# Mutating a minibinder against a Bradyrhizobium LysR regulator

The target is a LysR family transcriptional regulator from an unclassified Bradyrhizobium, possibly a single domain of it.

Target sequence: MPSREHWDTRIGRRIRLRDLHVLLTVVQRGSMAKAAQQLSITQPAVSKSIADLEHALGVRLLDRGPQGIEPTAYGSAFVQRGLSVFDELRQGVGEIEFMSDPRVGEVRVGCPETLAATLLPAVVEQLGDQYPGIKLHVI

Starting binder sequence: PPPLPIVIDAPPRDAAAHARVLREALDVLEERGLDDSTELYVPRAYAAEHRAAFEGRRVRIVTDEEEFERARRRFFGQ

Here is the predicted structure of the unmutated complex.
């Protein structure tokens, strides 16, 4: 019970998605400098994000090796879960964008000619001027 | 007679545009009385995101990945 409560407090107050994103980027790039460049932040900010995350978890997540930065065993396990977290977030953002006004995109429609002559002009008309950024390719 | 197939496809980045086109196509099919005589092929990945567009509609929605890819190839040629 104390360990579970401690973890809940740590997750809710000390682990930030920004720091998790930094960790994932450092592991992907193998370098704090390259991660800083990709994220458009300073290398000290990258180092701080990693340190804050390690403090919140109570373990080291990264080691310096002869070929650059690499994850520890704890780091490898946490990175795998971090990837799943961002996958879920990306899906959630996509659902919100789907619920919002979709203004841009390319959509392909395939159907028999007899149906195309009836359906597609009406669909284009109903899309109207509201969605001028949607390109409808009809086959 | 077999239902007429309609394939609506888009890359994942365009899922919101796909949903809008899908909704308008469903509306037109219903207005023209074609919803019982068509079946609509959509990517399986989008079916959950488009659930509101499908609810209460009589058109048959096909989300089976193998059937979708076969229909996609038929009309788009890959």

All structures and binding changes here are computed predictions, and none has been checked by experiment.

## Arg20 to Leu, Glu49 to Leu

In the binder's first helix, Arg20 hydrogen-bonds to target Tyr131 and packs against it and Ile134. Glu49, in the second helix, grazes target Phe98. Changing both to leucine leaves predicted binding about the same. Leu20 lies against target Pro102, Tyr131 and Ile134, and Leu49 against Gly94 and Glu95. Added packing may offset the lost hydrogen bond. The starting design remains the parent.

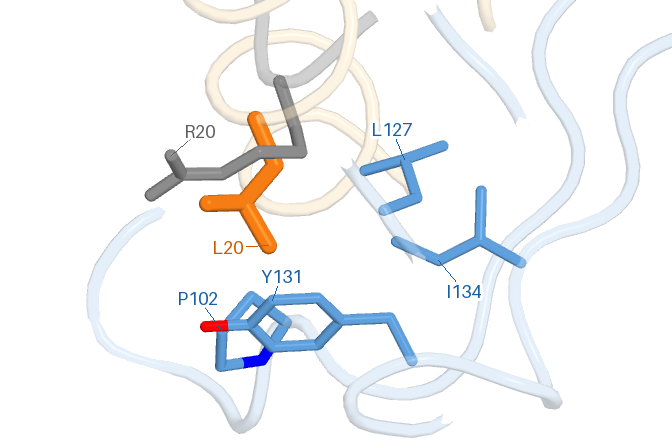
Arg20 to Leu near target Pro102, Tyr131 and Ile134, with the old side chain gray, the new one orange and target residues blue. Here and below, any dashes link polar atoms that lie close in one sampled model; only those that persist from model to model count as bonds in the text.

## Ala17 to Ile, Val28 to Lys

Both positions are on the first helix, Ala17 against target Gly105 and Ile134, and Val28 against Leu119, Ala122 and Val123. The pair is predicted to weaken binding greatly, and no reliable complex emerges. Branched isoleucine may crowd the alanine's space, or lysine may suit the nonpolar patch poorly.

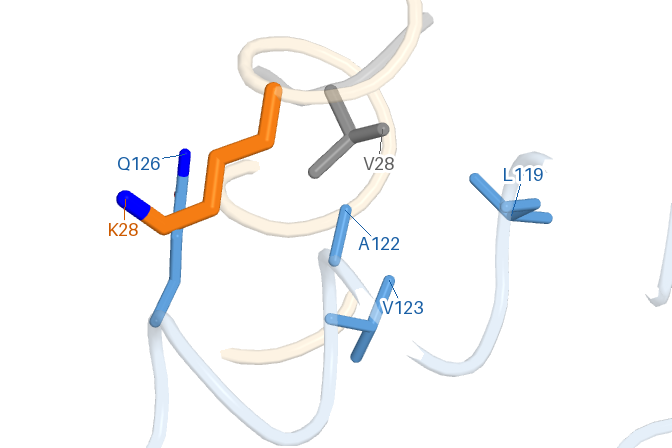
Val28 to Lys on the parent's pose, beside target Leu119, Ala122 and Val123.

## Asp9 to Trp, Ala19 to Leu, Val21 to Gly, His50 to Trp

Asp9, on the binder's strand, makes a backbone hydrogen bond and a salt bridge with target Arg108. Ala19 touches target Phe98, Val21 sits among Val107, Leu127 and Leu136, and His50 has no steady partner. Predicted binding falls sharply, without a dependable pose. Glycine would hollow out a hydrophobic contact and loosen the helix, and tryptophan cannot form the salt bridge, but neither effect is isolated.

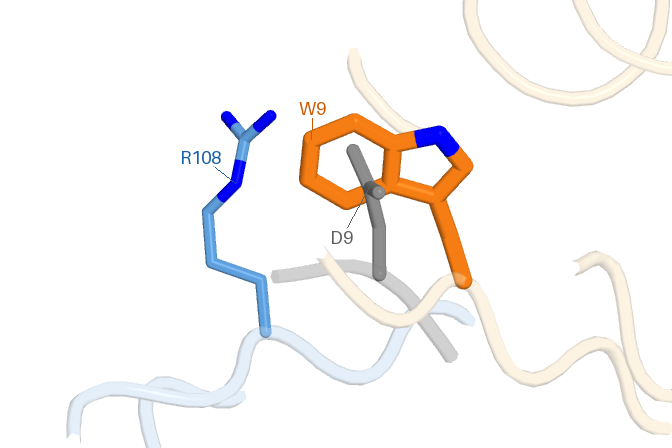
Asp9 to Trp on the parent's pose, beside target Arg108.

## Leu4 to Val, Arg32 to Lys, Glu49 to Asp, His50 to Asn

Leu4, on the strand, rests on target Leu115, and Arg32 hydrogen-bonds to the backbone of target Thr118. Glu49 and His50 make little contact. This candidate is predicted to bind much like the parent, which stays. Val4 touches target Pro112 and Leu115, Lys32 packs on Thr118, and Asp49 forms a salt bridge with Arg90. These gains may balance the loss of Arg32's hydrogen bond and of binder Pro5's contact with target Pro112.

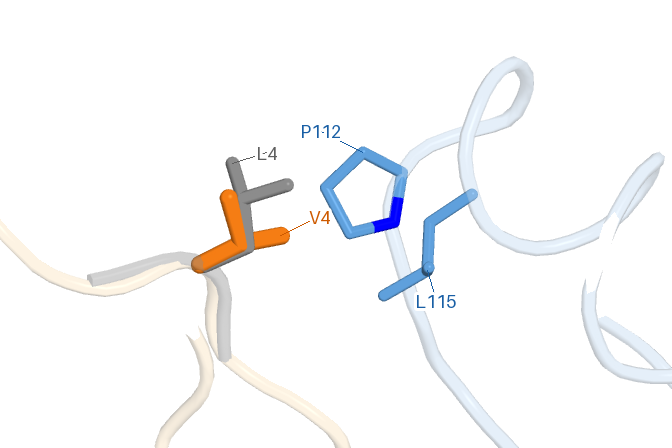
Leu4 to Val, overlaid in the new pose, with target Pro112 and Leu115.

## Glu24 to Leu

Glu24 lies midway along the first helix, packed against target Gln126 and Leu127. The mutation is predicted to strengthen binding, and this candidate becomes the parent. Leu24 keeps the same neighbors, so the likely gain is chemical: a hydrocarbon replaces a carboxylate that is costly to shield from water beside a leucine. Meanwhile binder Ile8 picks up target Val109, and binder Ile6 leaves Leu119.

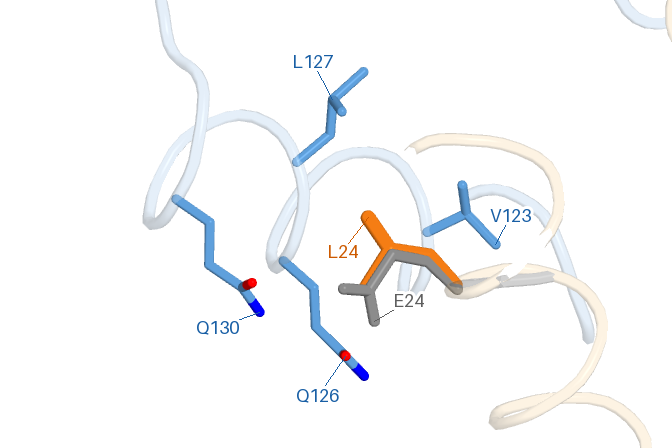
Glu24 to Leu, overlaid in the new pose, with target Gln126 and Leu127.

## Asp14 to Arg, Val21 to Trp, Arg32 to Leu, Phe76 to Val

Asp14, in a loop, touches target Gly105 and hydrogen-bonds to the Glu106 backbone. Val21 occupies its hydrophobic site, Arg32 bonds to target Thr118, and Phe76, on the third helix, covers target Arg108, Val109, Gly110 and Ile139. Together these mutations are predicted to weaken binding severely, leaving no trustworthy pose. Tryptophan may be too large for the valine's site, though the other changes also disturb existing contacts.

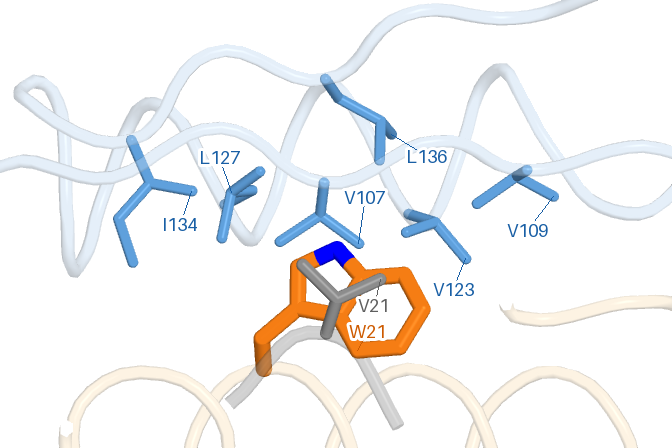
Val21 to Trp on the parent's pose, among target Val107, Leu127 and Leu136.

## Val28 to Leu

Val28 meets target Leu119, Ala122 and Val123. With leucine here, predicted binding is essentially unchanged and the parent stays. Leu28 keeps Ala122 and Val123 but loses Leu119, so the extra carbon seems to buy no useful packing.

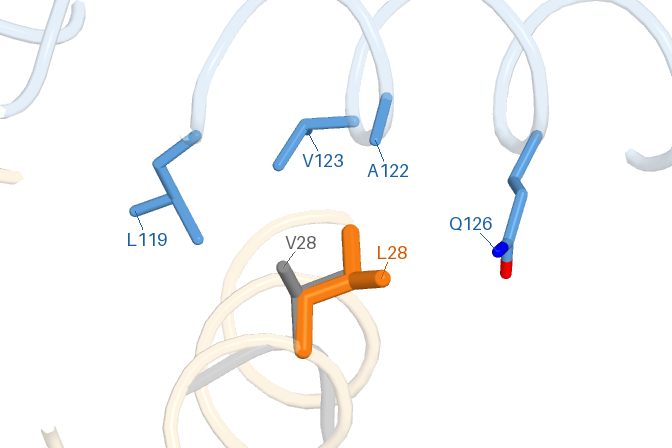
Val28 to Leu, overlaid in the new pose, with target Leu119, Ala122 and Val123.

## Ile6 to Val, Asp14 to Lys

Ile6 packs from the strand onto target Cys111 and Leu115, while Asp14 bonds to the backbone of target Glu106. The combination is predicted to weaken binding. Val6 retains both contacts and adds target Leu119, while Lys14 bonds to the Val104 backbone instead. Lysine's amine cannot accept a hydrogen bond as aspartate can, which may matter, although the smaller valine could also contribute.

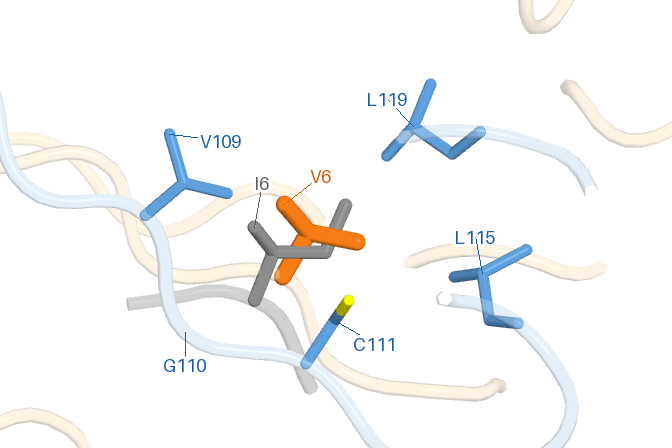
Ile6 to Val, near target Cys111, Leu115 and Leu119.

## Arg20 to Asn, Ala48 to Glu

In this parent, Arg20 bonds to the backbone of target Ser100 and packs against Tyr131 and Ile134. Ala48, on the second helix, has no steady contact. These mutations are predicted to strengthen binding, and both carry forward.

Asn20 hydrogen-bonds to target Tyr131 and the Pro102 backbone. Nearby, binder Arg13 and Ala15 gain backbone hydrogen bonds to target Ser100, and binder Pro12 meets Ile96. A short amide may let this target loop settle closer, with polar bonds that the earlier leucine could not offer. Glu48 still has no regular partner, but an indirect contribution cannot be excluded.

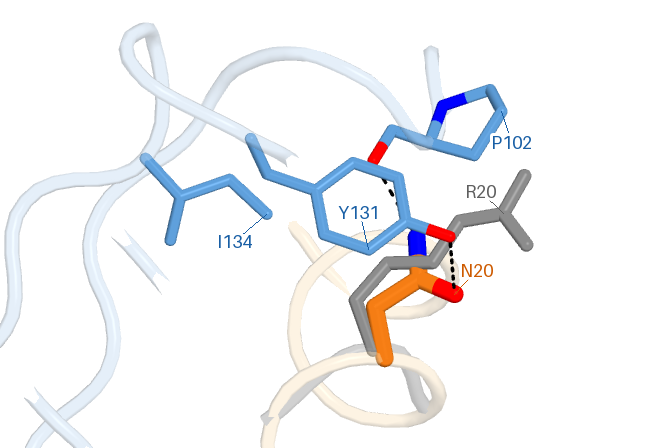
Arg20 to Asn, overlaid in the new pose, with target Pro102, Tyr131 and Ile134.

## Arg13 to Glu, Asn20 to Pro, Val28 to Leu, Arg58 to Lys

Arg13 bonds through its backbone to target Ser100, Asn20 bonds to Pro102 and Tyr131, and Val28 covers the Leu119 patch. Arg58 lies in a loop without steady contacts. The prediction is for far weaker binding, with no credible pose. Proline is the natural suspect, since it removes the amide's bonds and disrupts helices, whereas Leu28 was tolerated earlier.

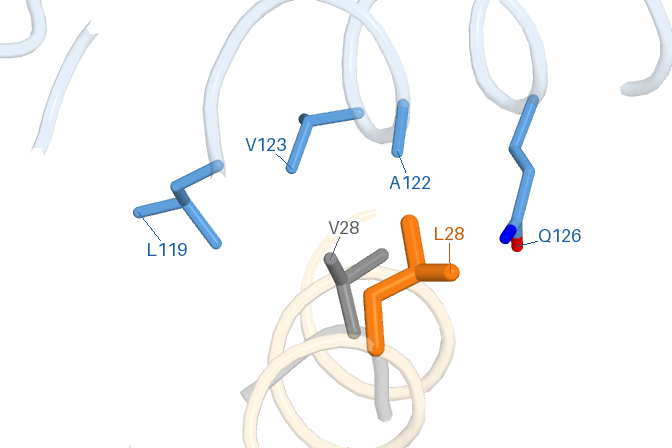
Val28 to Leu on the parent's pose, beside target Leu119, Ala122 and Val123.

## Ala16 to Leu, Ala17 to Ile, Val28 to Asp, Leu29 to Ser

Along the first helix, Ala16 meets target Ser100 and Pro102, Ala17 meets Ile134, and Val28 and Leu29 share Leu119. This set is predicted to weaken binding drastically and yields no reliable complex. It adds bulk at one end of the helix and removes hydrophobic surface at the other, and either could be responsible.

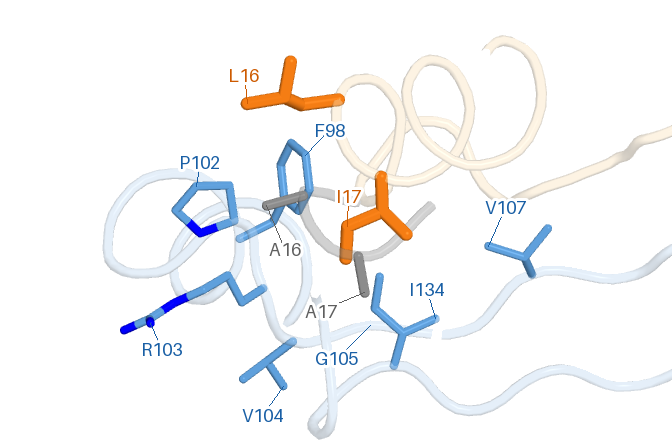
Ala17 to Ile and Ala16 to Leu, near target Pro102, Gly105 and Ile134.

## Val28 to Glu, Ile61 to Leu

Val28 rests on target Leu119, Ala122 and Val123, while Ile61, in a loop, makes no lasting target contact. Predicted binding holds steady, and the parent is retained. Glu28 keeps all three neighbors, perhaps by packing its methylenes while the carboxylate reaches water. Leu61 finds no partner.

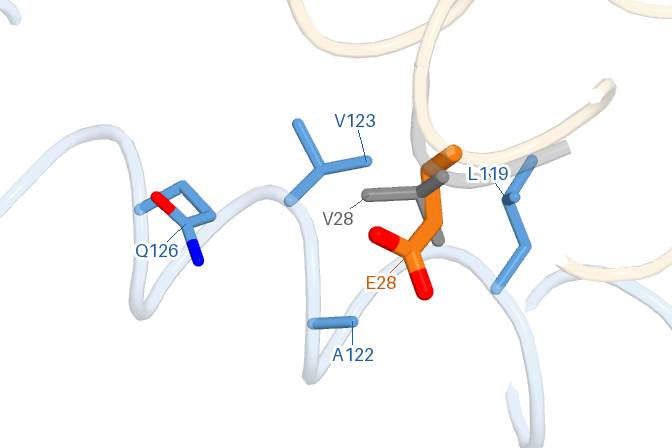
Val28 to Glu, with target Leu119, Ala122 and Val123.

## Val28 to Glu

Here the same valine, on the same nonpolar patch, is mutated alone. The candidate is predicted to bind about as well as the parent and is not kept. Glu28 again preserves the contacts, suggesting a partly exposed position where charge is acceptable.

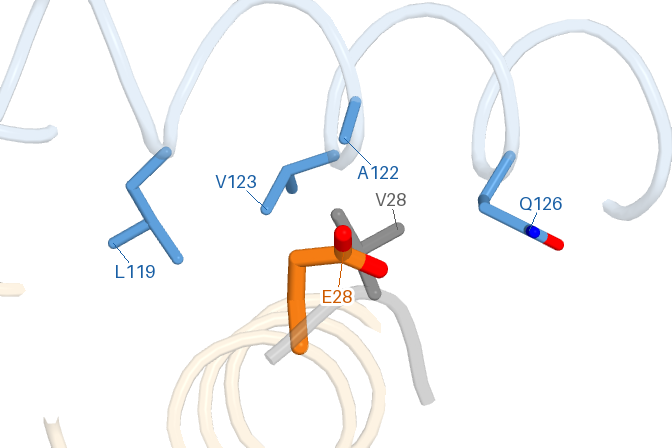
The single mutation Val28 to Glu, beside target Leu119, Ala122 and Val123.

## Pro5 to Tyr, His18 to Tyr, Glu66 to Asp, Phe75 to Trp

Pro5 packs on target Pro112, and Phe75, from the third helix, covers Gly110, Cys111 and Pro112. His18 grazes target Val107, and Glu66 has no steady contact. Weaker binding is predicted. Trp75 keeps its neighbors, but Tyr5 only skims the surface, as do Tyr18 and Asp66. Binder Ile6 and Thr38 both lose target Leu115, so the larger rings may unsettle packing around the strand.

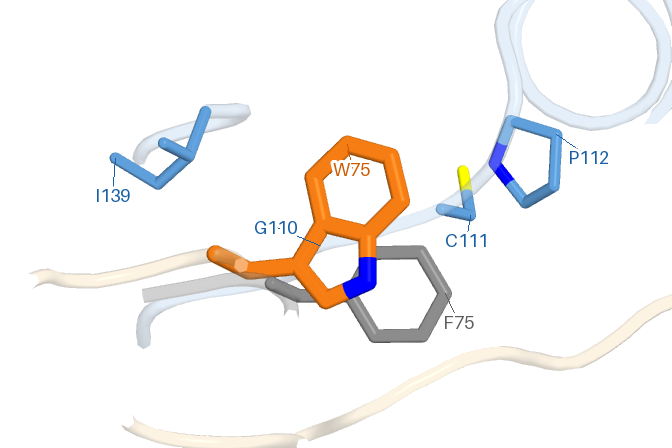
Phe75 to Trp, over target Gly110, Cys111 and Pro112.

## Ala25 to Ile

Ala25, on the first helix, hardly reaches target Leu119 and Val123. Isoleucine makes no clear difference to predicted binding, so the parent stands. Ile25 packs against target Val109 and Val123, but binder Ile8 loses Val109, and the contacts of Pro12 with target Ile96 and Ala15 with Ser100 lapse. The larger side chain seems to trade one set of contacts for another.

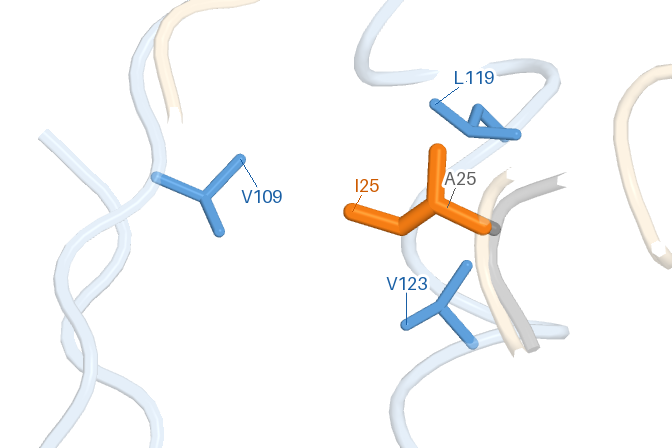
Ala25 to Ile, among target Val109, Leu119 and Val123.

## Phe76 to Leu

Phe76 lies across target Arg108, Val109, Gly110 and Ile139. Predicted binding stays level, and the mutation is not adopted. Leu76 keeps every neighbor but Gly110, and binder Arg72 no longer sits near the like charge of target Arg108. An aromatic ring appears dispensable here.

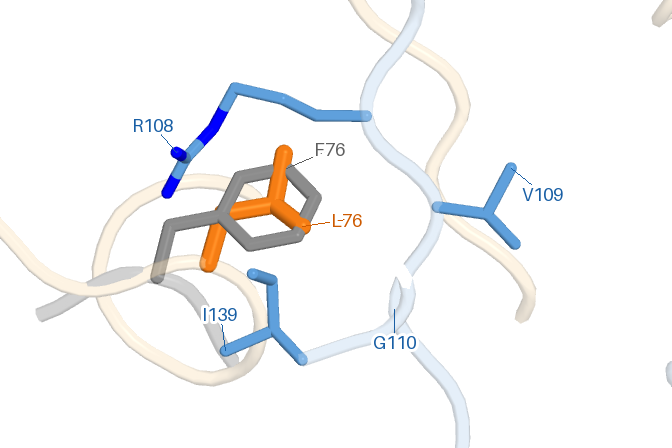
Phe76 to Leu, with target Arg108, Val109, Gly110 and Ile139.

## His18 to Ser, Ala25 to Ile, Val28 to Glu, Glu49 to Ile

His18 and Ala25 touch the target only lightly, Val28 covers its usual patch, and Glu49 now sits near the like charge of target Glu97. The four together are predicted to strengthen binding, giving a new parent.

Ser18 packs on target Val107, Ile25 on Val109 and Val123, and Ile49 on Phe98. Glu28 keeps the valine's contacts, and binder Arg32 gains target Leu119. Ile25 and Glu28 were each neutral alone, so the gain probably involves Ser18, Ile49 or their combination with these two. Replacing charge repulsion with hydrophobic contact at position 49 is plausible, though leucine there brought no net gain in an earlier pairing and pose.

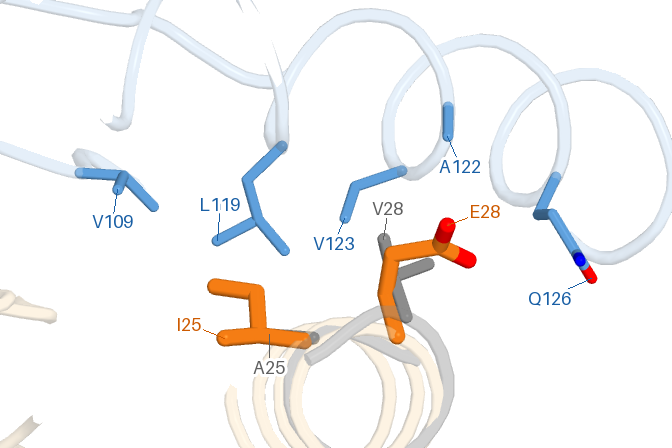
Val28 to Glu and Ala25 to Ile, with target Val109, Leu119, Ala122 and Val123.

## Arg13 to Tyr

Arg13, in the loop before the first helix, makes a backbone hydrogen bond to target Ser100. This single mutation is predicted to weaken binding greatly. Tyr13 packs against target Arg90, Val93, Gly94 and Glu97, but the Ser100 bond disappears. Binder Ile6, Ala10 and Ala16 also lose target Cys111, Val107 and Pro102, respectively. The ring's new site apparently comes at the cost of the wider fit.

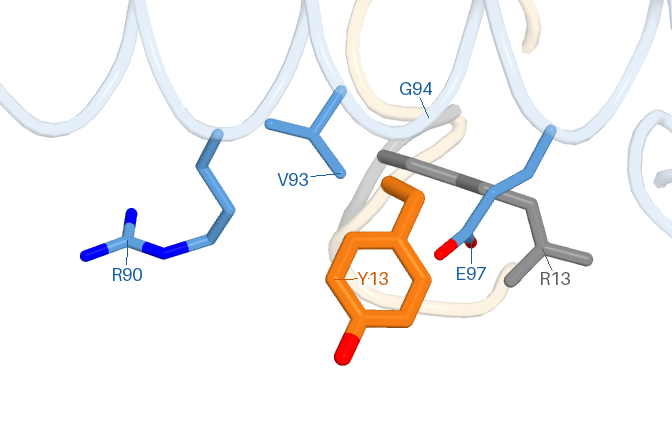
Arg13 to Tyr, overlaid in the new pose, with target Arg90, Val93, Gly94 and Glu97.

## Ile25 to Arg

Ile25 sits against target Val109 and Val123. Arginine is predicted to weaken binding severely, and no convincing pose remains. Since alanine and isoleucine both fit, the likely problem is forcing a long, charged side chain into an enclosed nonpolar site.

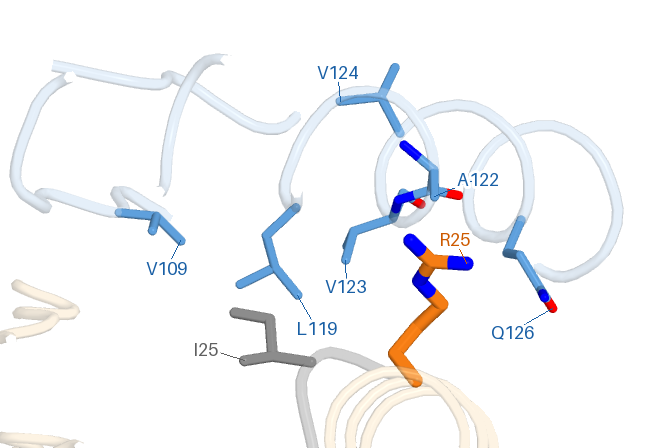
Ile25 to Arg on the parent's pose, among target Val109, Leu119 and Val123.

## What the predictions favor

The best design carries His18 to Ser, Arg20 to Asn, Glu24 to Leu, Ala25 to Ile, Val28 to Glu, Ala48 to Glu and Glu49 to Ile. It is predicted to bind far more strongly than the starting design, with a confidently modelled interface.

Final binder sequence: PPPLPIVIDAPPRDAAASANVLRLILDELEERGLDDSTELYVPRAYAEIHRAAFEGRRVRIVTDEEEFERARRRFFGQ

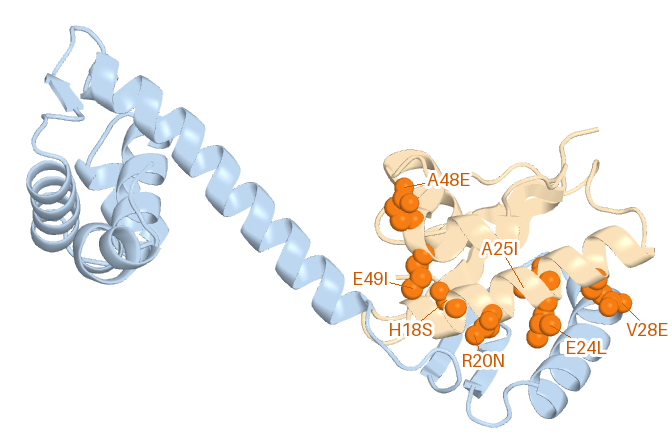
The whole final complex, with the target pale blue, the binder pale orange and side chains that differ from the start as orange spheres.

The predictions favor a binder whose strand pairs, through the backbones of Val7 and Asp9, with target Gly110 and Arg108. Binder Leu4, Pro5, Ile6 and Phe75 cover the target around Cys111, Pro112 and Leu115, and position 76 accepts phenylalanine or leucine.

The first helix should present aliphatic side chains at 21, 24, 25 and 29 to target Val107, Val109, Leu119, Val123 and Leu127. Leucine in place of glutamate at 24 is the one gain traced to a single mutation. Position 28 is more forgiving, accepting valine, leucine or glutamate. Around the target's Ser100 to Glu106 stretch, the best design uses hydrogen bonds from Arg13, Asp14 and Asn20 and keeps small residues at 16 to 18, while Ile49 covers nearby target Phe98.

The clearest things to avoid are arginine at 25 and tyrosine at 13. Bulk at 16 or 17, glycine or tryptophan at 21, proline at 20 and a positive charge at 14 are also suspect, though each appears only alongside other mutations.